Biochemist: The target is a type II toxin-antitoxin system PemK/MazF family toxin from Gordonia.

Target sequence: MFEWDLWPDRRTLRLCEPPRAVVVDMSVLDPTAGRPVGFAPSQVSLRVRAFGVRVEREMPARLVAWLQLCDGQWRALCELPIQSVNGVSRATVTLWVPPEAMRLPADSRTMP

Starting nanobody, numbered sequentially along the chain: EVQLVESGGGLVQAGGSLRLSCVASGIFRTPSVAAWYRQPPGNERDWVATITNHIFWMADSVKGRFTVSRDNAKNTLYLQMNSLEPEDTATYYCWDLPVWIWGQGTLVTVSS

In silico complex, binder last:
Amino acid sequence: MFEWDLWPDRRTLRLCEPPRAVVVDMSVLDPTAGRPVGFAPSQVSLRVRAFGVRVEREMPARLVAWLQLCDGQWRALCELPIQSVNGVSRATVTLWVPPEAMRLPADSRTMP
Amino acid sequence: EVQLVESGGGLVQAGGSLRLSCVASGIFRTPSVAAWYRQPPGNERDWVATITNHIFWMADSVKGRFTVSRDNAKNTLYLQMNSLEPEDTATYYCWDLPVWIWGQGTLVTVSS
């Protein structure tokens, strides 16, 4: 839960109300993101391959805010659903994502 | 209300160049974080470029042919498009990502 009342300066915080559907290009954060599962190192057990976190090149997220860092750079605060490859484990993580990693969903809304 | 206005589109022959502009209406300042997207006829929206302050990133399909710049004195973002190809035919949109606004788009048609 975010306590935005503890951040009164709204020039360095821009809330997205309601949160926006976005896509994160995970390869910007990790160059290996989205590699096919079959390229896992030979020493990776079948259990880890099945229960480990599924990472795709592009992952859906919810944009909840923009934050300005003290060097003037901006970060997109995103809530990112994750799950294991086999789907039995799920969580939502919060990341602040550089602007170049954020994409609009392909079919979210046609421009007027 | 704040709006972005794209201009500079038109009909151009393959190999030609165009410069698109994105101007905020009123006393709005150039976006701190902006993106150019394009929507080819009958297709989904594609990311073209993202620009922050002094750094920009380009999609691989346009790298080396397109550049992005800003002129803060004119409150304008530019997309310089060189060596245009028929596949670049699309409506081009400028987005201000933290404010979550976009323009009506400007049509670029590249003929053979």
């Amino acid at each position: 839960m975010f306590e935005w009342d503890l951040w009164p300066d709204r020039r360095t915080l821009r809330l997205c109300e309601p949160p926006r559907a976005v896509v994160v290009d995970m390869s910007v954060l990790d160059p290996t993101a989205g590699r096919p599962v079959g390229f896992a190192p030979s020493q990776v057990s079948l259990r880890v391959r099945a229960f480990g976190v599924r990472v795709e090149r592009e992952m859906p997220a919810r944009l909840v805010a923009w934050l300005q860092l003290c060097d003037g750079q901006w970060r997109a605060l995103c809530e990112l659903p994750i799950q294991s490859v086999n789907g039995v484990s799920r969580a939502t993580v919060t990341l602040w994502v550089p602007p170049e990693a954020m994409r609009l969903p392909a079919d979210s809304r046609t421009m007027p | 209300e704040v709006q972005l206005v794209e201009s500079g589109g038109g009909l151009v022959q393959a190999g030609g160049s165009l410069r698109l502009s994105c101007v905020a209406s009123g006393i709005f300042r150039t976006p701190s974080v902006a993106a150019w997207y394009r929507q080819p006829p009958g297709n989904e929206r594609d990311w073209v470029a993202t620009i922050t302050n002094h750094i920009f990133w380009m999609a691989d399909s346009v790298k080396g042919r397109f550049t992005v710049s800003r002129d803060n004195a004119k409150n304008t973002l530019y997309l310089q498009m060189n060596s245009l190809e028929p596949e670049d035919t699309a409506t081009y949109y400028c987005w201000d990502l933290p404010v979550w606004i976009w323009g009506q788009g400007t049509l670029v048609t590249v003929s053979s």

Structural biologist: All the structures and binding effects here are computed predictions, not laboratory measurements.

Biochemist: The first trial makes T52F, N53G and W100D in the binder. Thr52 touches target Pro99, Asn53 grazes target Gly72 and Gln73, and Trp100 rests on target Arg20, Val22, Leu63 and Leu104. Is binding impaired?

Structural biologist: Yes, severely, the prediction says. No reliable binding arrangement emerges, so contacts cannot tell us why. The starting design remains the template.

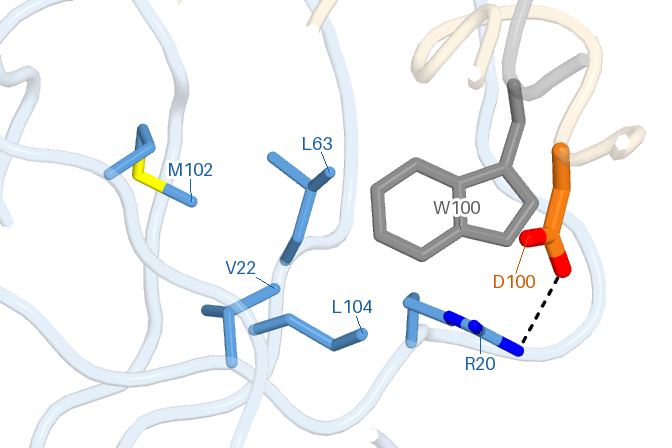
W100D near target Arg20, Val22 and Leu63, with the old side chain gray, the new one orange and target residues blue. Here and below, any dashes link polar atoms that lie close in one sampled model; only those that persist from model to model count as bonds in the text.

Biochemist: Next are L97M and P98I, in CDR3. Both old residues touch target Trp66; Leu97 also hydrogen-bonds to it through its backbone and contacts target Met102. Enhancing, neutral or detrimental?

Structural biologist: Strongly enhancing, as modelled, and this becomes the template. Met97 keeps leucine's contacts, while Ile98 adds target Arg14 and Trp74. Its branched hydrocarbon plausibly covers the tryptophans better than proline, though the two mutations aren't separated.

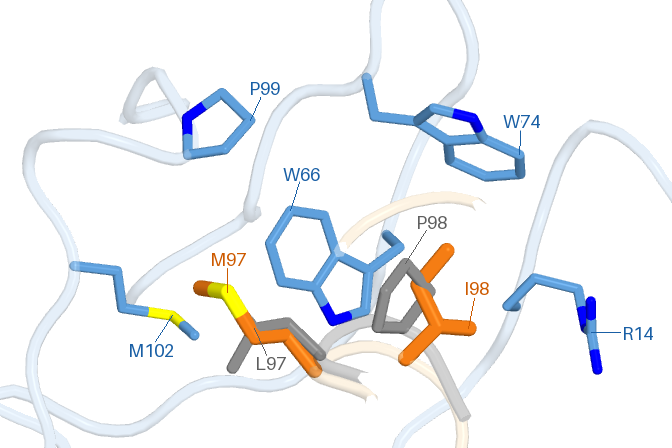
L97M and P98I beside target Arg14, Trp66 and Trp74.

Biochemist: Should W57N, M58Y and W100D be avoided? In CDR2, Trp57 leans on target Glu100 and Met58 has no stable partner; Trp100 covers the patch around target Val22.

Structural biologist: In this combination, yes: predicted binding drops. Asn57 hydrogen-bonds to target Glu100's backbone, Tyr58 stays unengaged, and Asp100 forms a salt bridge with target Arg20. Here, those polar gains may not repay the lost nonpolar contact.

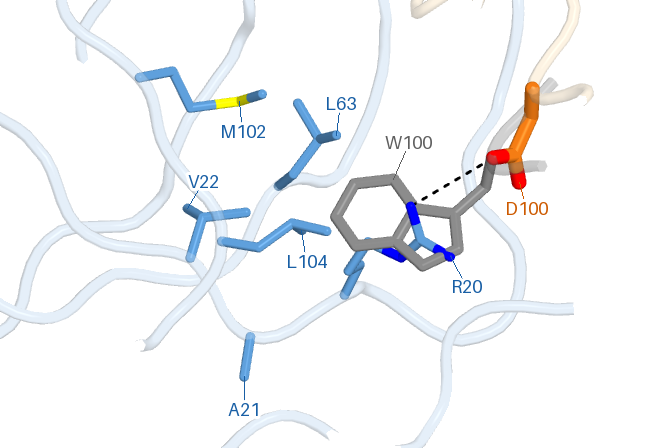
W100D with target Arg20, Val22, Leu63 and Leu104.

Biochemist: Thr50 touches target Pro99 and Glu100, Trp57 touches that glutamate too, and Val99 brushes target Arg14. True or false: T50Y, W57F and V99L strengthen binding.

Structural biologist: False; predicted binding gets weaker. Phe57 and Leu99 gain no partners. Tyr50 trades target Pro99 for a hydrogen bond to target Met102's backbone, while binder Tyr37 loses its bond to target Leu104. The larger ring may unsettle its neighbors.

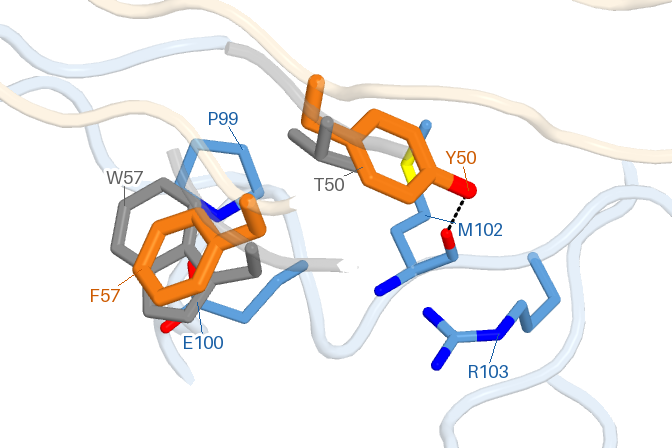
T50Y and W57F near target Pro99, Glu100 and Met102.

Biochemist: Tell me whether V33A, M97L and W100D affect binding. Val33, in CDR1, contacts target Trp66, Trp74 and Pro99; Met97 meets target Trp66 and Met102; Trp100 sits on its patch.

Structural biologist: They seem to: modelled binding weakens. Leu97 adds target Pro99 and Asp100 pairs with target Arg20, but Ala33 leaves both tryptophans. Shedding nonpolar contact in two places may be too costly in this template.

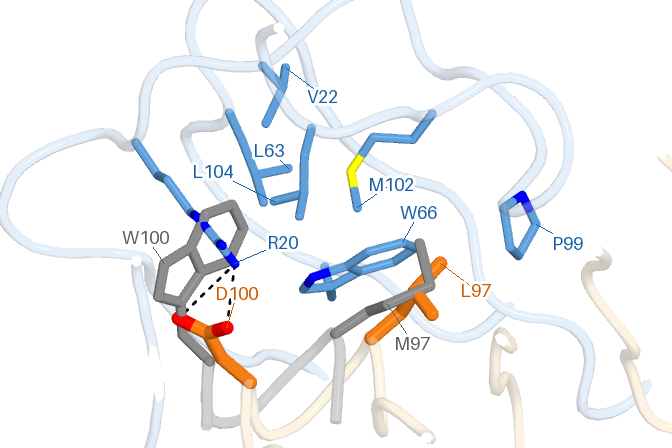
M97L and W100D among target Arg20, Trp66, Pro99 and Met102.

Biochemist: At those same positions, with the same original contacts, do V33F, M97W and W100F impair binding?

Structural biologist: Yes, the predicted loss is large. Trp97 spreads onto target Val22, Arg103 and Leu104, Phe100 shifts toward target Cys16 and Trp66, and Phe33 loses that tryptophan. The three rings may compete for space.

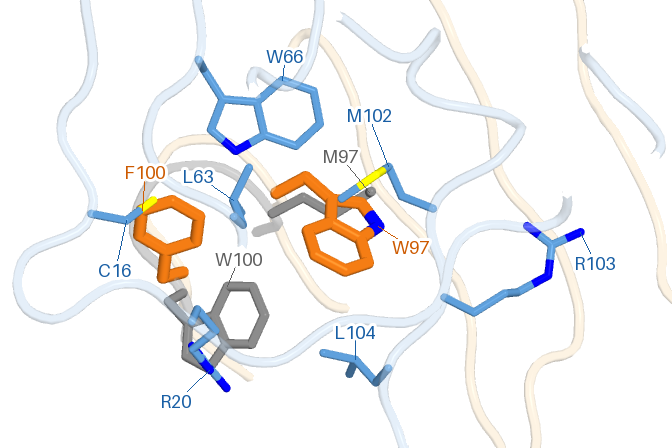
M97W and W100F with target Cys16, Leu63, Trp66 and Leu104.

Biochemist: Classify V33Y, I98V and V99R. Val33 and Ile98 share target Trp66 and Trp74, while Ile98 touches target Arg14 and Val99 skims it.

Structural biologist: Detrimental, by prediction. Tyr33 hydrogen-bonds to target Trp74's backbone and Val98 bonds through its own backbone to target Arg14, but each loses contact with one tryptophan. Arg99 also brings positive charge beside that arginine, which is probably unfavorable.

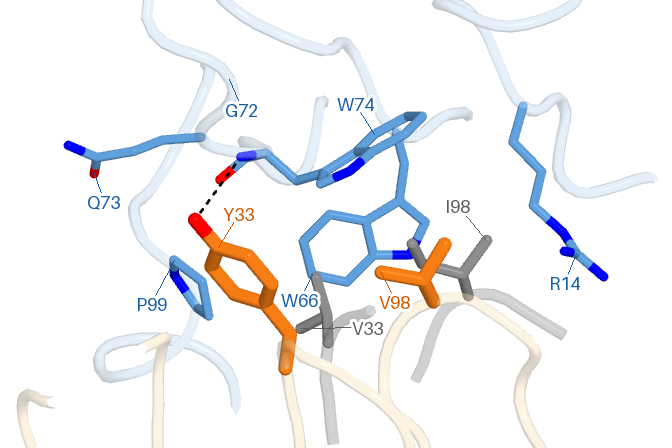
V33Y and I98V near target Arg14, Trp66 and Trp74.

Biochemist: Should M97L with W100E be avoided? Met97 lies against target Trp66 and Met102, and Trp100 against Arg20 and its nonpolar neighbors on the target.

Structural biologist: Yes, computed binding drops sharply. Leu97 preserves the contacts, and Glu100 forms a salt bridge with target Arg20 but leaves target Val22, Leu63 and Leu104. That trade may contribute, though it doesn't explain so steep a fall.

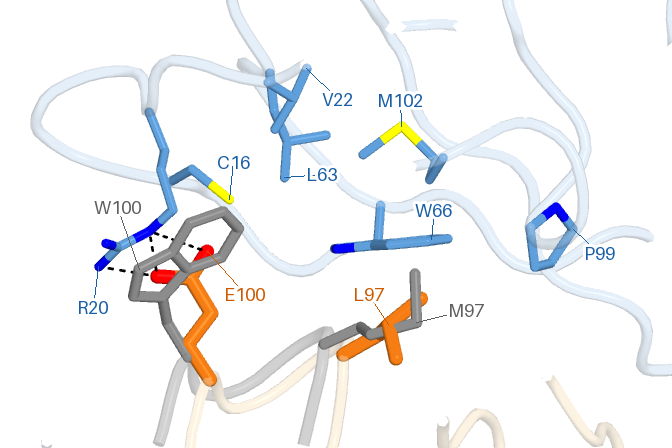
W100E and M97L with target Arg20, Val22, Leu63 and Trp66.

Biochemist: Ser32 grazes target Trp74, Thr50 contacts target Pro99 and Glu100, and Ile98 spans target Arg14, Trp66 and Trp74. True or false: S32E, T50P and I98L strengthen binding.

Structural biologist: False; it is predicted to weaken. Glu32 hydrogen-bonds to target Trp74, but Pro50 loses target Pro99 and Leu98 loses target Arg14. Proline, lacking an amide hydrogen, might also disturb the binder's strand.

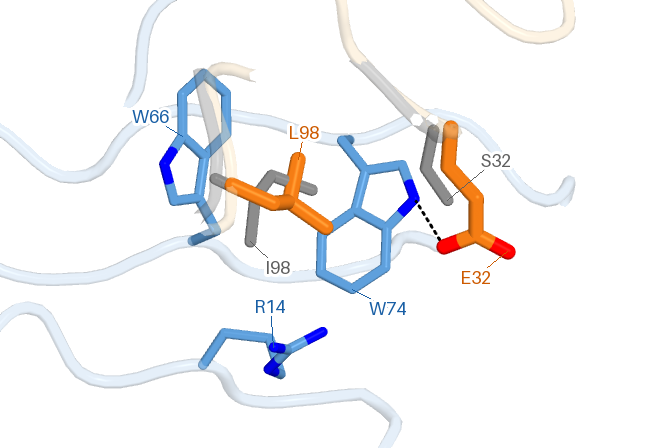
I98L and S32E beside target Arg14, Trp66 and Trp74.

Biochemist: Do P31D, T52S and I55G affect binding? Pro31 in CDR1 and Ile55 in CDR2 have no lasting partners, and Thr52 touches target Pro99.

Structural biologist: They seem to: predicted binding improves, giving a new template. Asp31 hydrogen-bonds to target Gln68 and, through its backbone, to target Trp74. Ser52 and Gly55 make no stable contact, and binder Thr50 loosens its hold. The new polar anchor is a plausible cause, but isn't isolated.

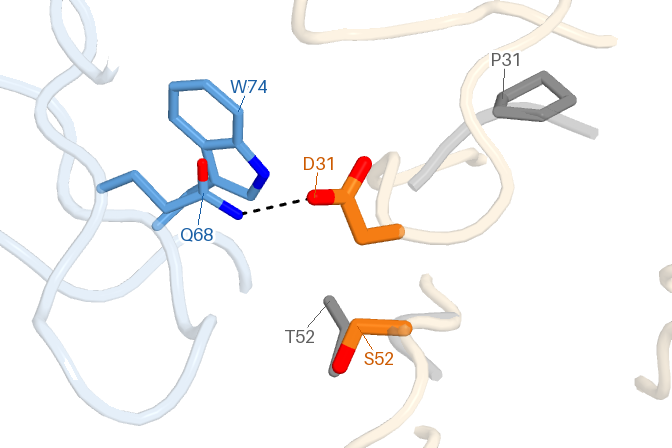
P31D and T52S with target Gln68 and Trp74, the old binder overlaid on the new pose.

Biochemist: Met97 now touches target Trp66, Pro99 and Met102. Ile98 bonds through its backbone to target Arg14 and contacts both tryptophans, and Trp100 retains its patch. Do M97L, I98T and W100T impair binding?

Structural biologist: Yes, heavily, in the prediction. The binder shifts, Leu97 takes over isoleucine's partners, and Thr98 and Thr100 hardly reach the target. Two small polar residues probably give CDR3 too little grip.

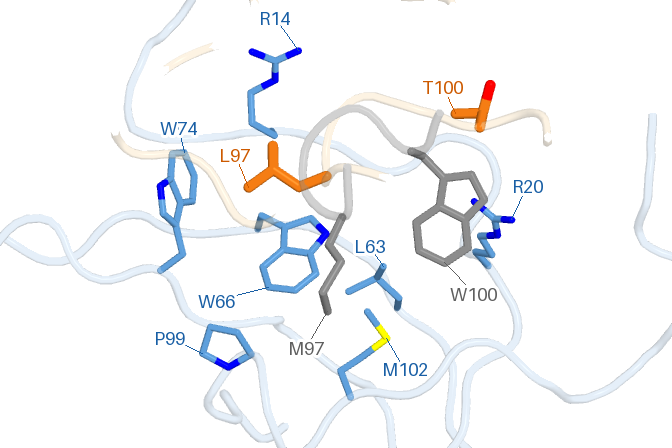
M97L and W100T with target Arg14, Arg20, Trp66 and Trp74.

Biochemist: How would you classify R29P, S32A and I98L? Arg29 and Ile98 both rest on target Trp74, and Ser32 just brushes it.

Structural biologist: Neutral, as computed, so the template stays. Pro29 and Ala32 make no stable contact, suggesting the old ones matter little. Leu98 loses the backbone bond to target Arg14 but still touches it and both tryptophans.

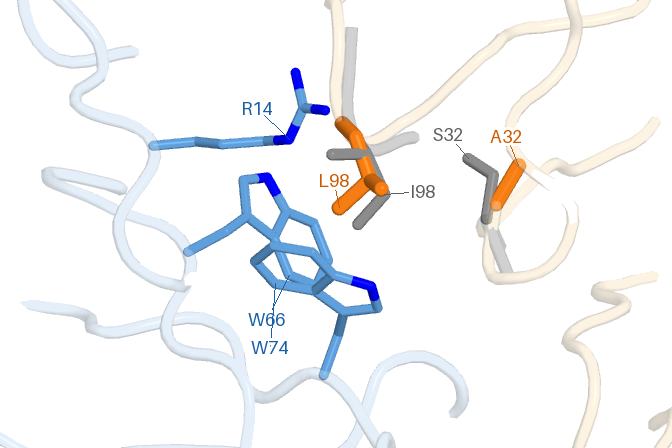
I98L and S32A near target Arg14, Trp66 and Trp74.

Biochemist: Should S32A, T50A and W57P be avoided? Ser32 skims target Trp74, Thr50 skims target Pro99 and Glu100, and Trp57 leans on that glutamate.

Structural biologist: Together, yes: expected binding drops. Neither alanine engages, though Pro57 keeps target Glu100. Binder Asp31 loses its bond to target Trp74 and binder Met97 loses target Pro99, suggesting a subtle change in seating.

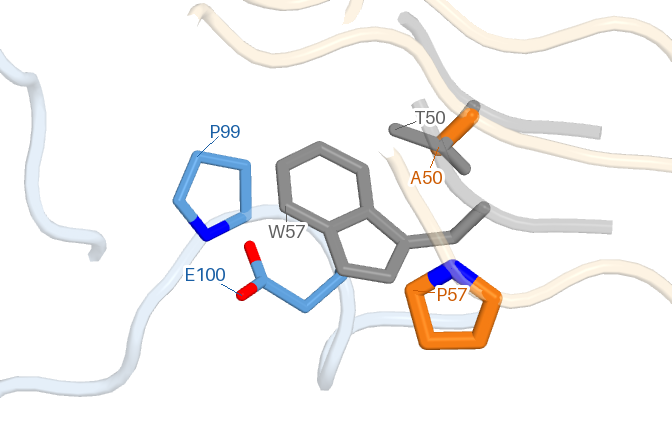
W57P and T50A beside target Pro99 and Glu100.

Biochemist: His54 in CDR2 contacts target Gln73, and Met97 contacts target Trp66, Pro99 and Met102. True or false: H54Y with M97F strengthens binding.

Structural biologist: False; predicted binding is essentially unchanged, and neither is kept. Tyr54 hydrogen-bonds to target Asp71's backbone, while Phe97 exchanges target Pro99 for Arg103 and Leu104. The rings appear to fit, but extra contact needn't bring a gain.

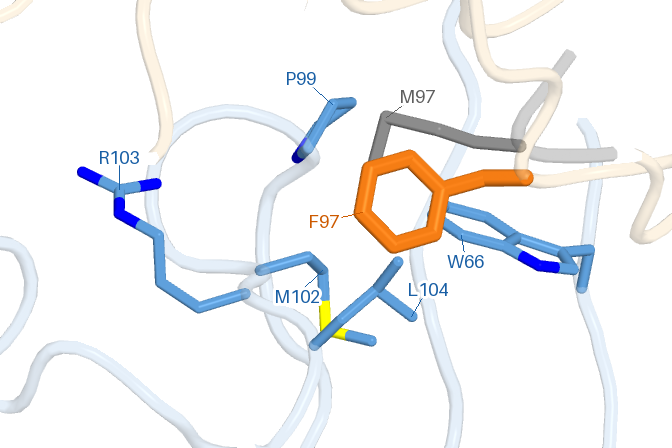
M97F among target Trp66, Met102, Arg103 and Leu104.

Biochemist: Tell me whether V33A, W57N and W100D affect binding. Val33 touches target Trp74 and Pro99, Trp57 target Glu100, and Trp100 the patch by target Arg20.

Structural biologist: They seem to: modelled binding improves, and this becomes the template. Ala33 keeps target Pro99, and Asp100 pairs with target Arg20. Asn57 hydrogen-bonds to target Asp25 and to target Glu100's backbone, while binder Ser52 now bonds to that glutamate too. All three mutations appear in earlier setbacks, so their value probably depends on context, perhaps this polar network.

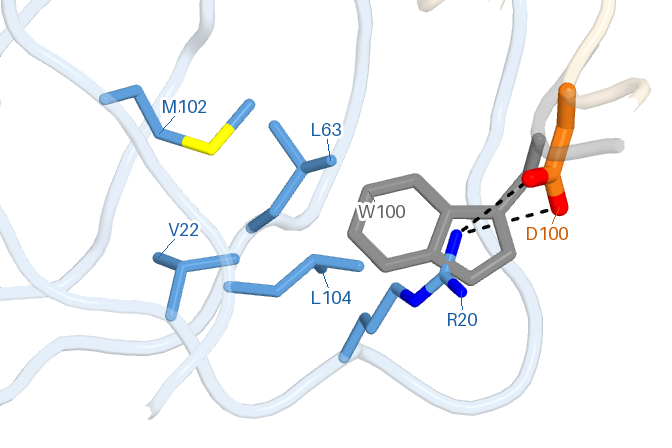
W100D with target Arg20, Val22, Leu63 and Leu104.

Biochemist: Is binding impaired by S52F and F56T? Ser52 touches target Pro99 and bonds to target Glu100, which Phe56 only grazes.

Structural biologist: Yes, greatly, according to the prediction. Phe52 still touches the proline but cannot make the hydrogen bond, and Thr56 is unengaged. Phe52 also features in the first trial's large loss, hinting that this position needs something small.

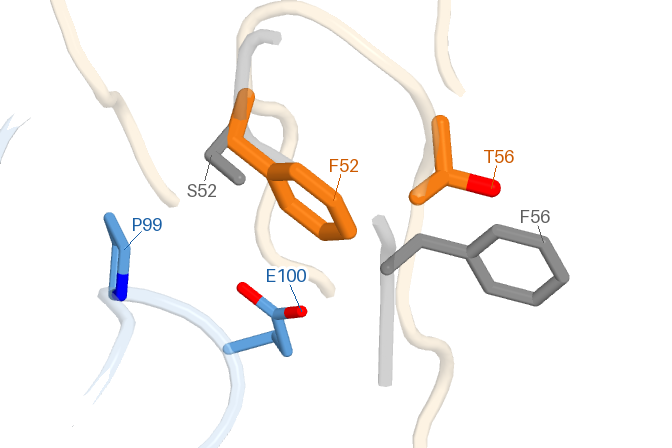
S52F and F56T near target Pro99 and Glu100.

Biochemist: Classify A33P, N57F and I98V. Ala33 meets target Pro99, Asn57 bonds to target Asp25 and Glu100, and Ile98 engages target Arg14 and both tryptophans.

Structural biologist: Detrimental, as predicted. Pro33 gains the tryptophans and Phe57 reaches target Val28, but both of asparagine's hydrogen bonds disappear, as does the backbone bond from position 98 to target Arg14. Added packing apparently cannot replace them.

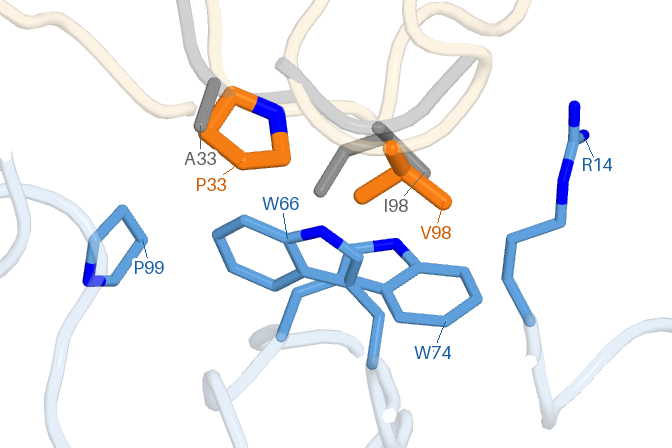
I98V and A33P with target Arg14, Trp66, Trp74 and Pro99.

Biochemist: Should H54L, N57T and W95F be avoided? His54 brushes target Gln73 and Glu100, Asn57 makes its two bonds, and Trp95 in CDR3 rests on target Leu104.

Structural biologist: Yes, computed binding drops. Leu54 contacts target Gln73 and Phe95 retains the leucine. Thr57 keeps the bond to target Glu100 but loses target Asp25, perhaps because it is too short.

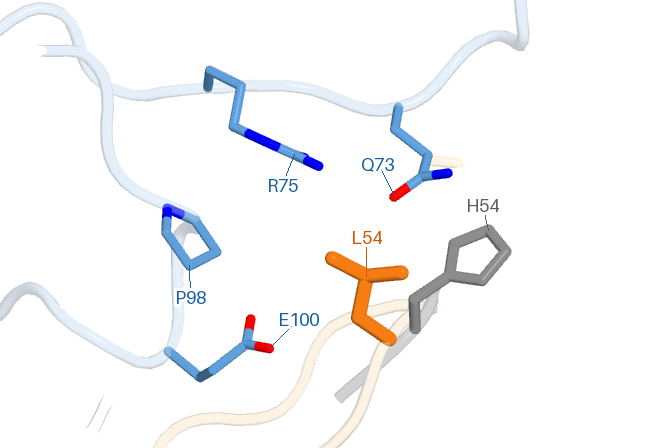
H54L near target Gln73, Arg75 and Glu100.

Biochemist: His54 and Asn57 have those same contacts, and Ile98 lies on target Trp66 and Trp74. True or false: H54S, N57V and I98D strengthen binding.

Structural biologist: False; predicted binding is far weaker, with no dependable arrangement to inspect. Valine cannot make asparagine's side-chain bonds and aspartate should suit an aromatic surface poorly, but both explanations are inferences.

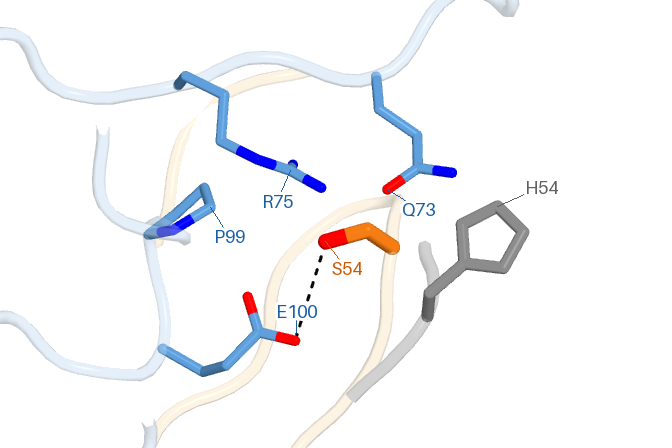
H54S near target Gln73, Arg75 and Glu100.

Biochemist: Which design is best overall?

Structural biologist: The one carrying P31D, V33A, T52S, I55G, W57N, L97M, P98I and W100D. It is predicted to bind far better than the start, with a confidently modelled interface.

Final sequence: EVQLVESGGGLVQAGGSLRLSCVASGIFRTDSAAAWYRQPPGNERDWVATISNHGFNMADSVKGRFTVSRDNAKNTLYLQMNSLEPEDTATYYCWDMIVDIWGQGTLVTVSS

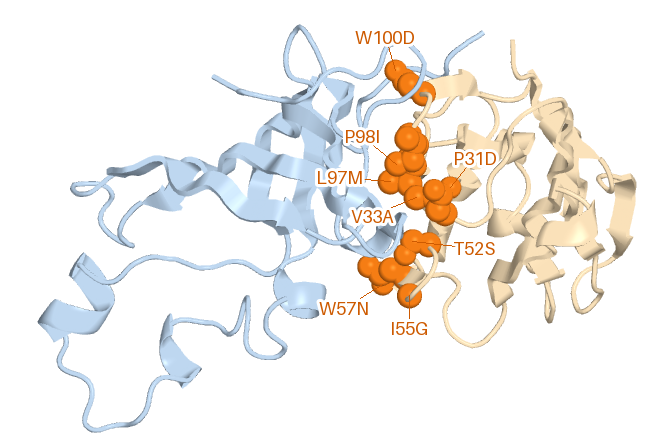
The final complex, with the target pale blue, the binder pale orange and changed side chains as orange spheres.

Biochemist: What does this target want from a binder?

Structural biologist: The predictions favor nonpolar side chains at binder positions 97 and 98, such as methionine and isoleucine, against target Trp66 and Trp74, with backbone bonds to Trp66 and Arg14. The binder's unchanged Tyr37, Trp95 and Trp102 surround target Leu104.

Around that core, they favor compact polar residues: Asp31 for target Gln68, Ser52 for target Glu100, and Asn57 for target Asp25 and Glu100. Asp100 facing target Arg20 is favored only alongside Ala33 and Asn57 in the later template.

They disfavor combinations with aromatic bulk at binder positions 33, 50 or 52, polar residues at 98, positive charge near target Arg14, or replacement of Asn57 once its network forms. Since mutations always arrive in groups, each of these preferences remains an inference.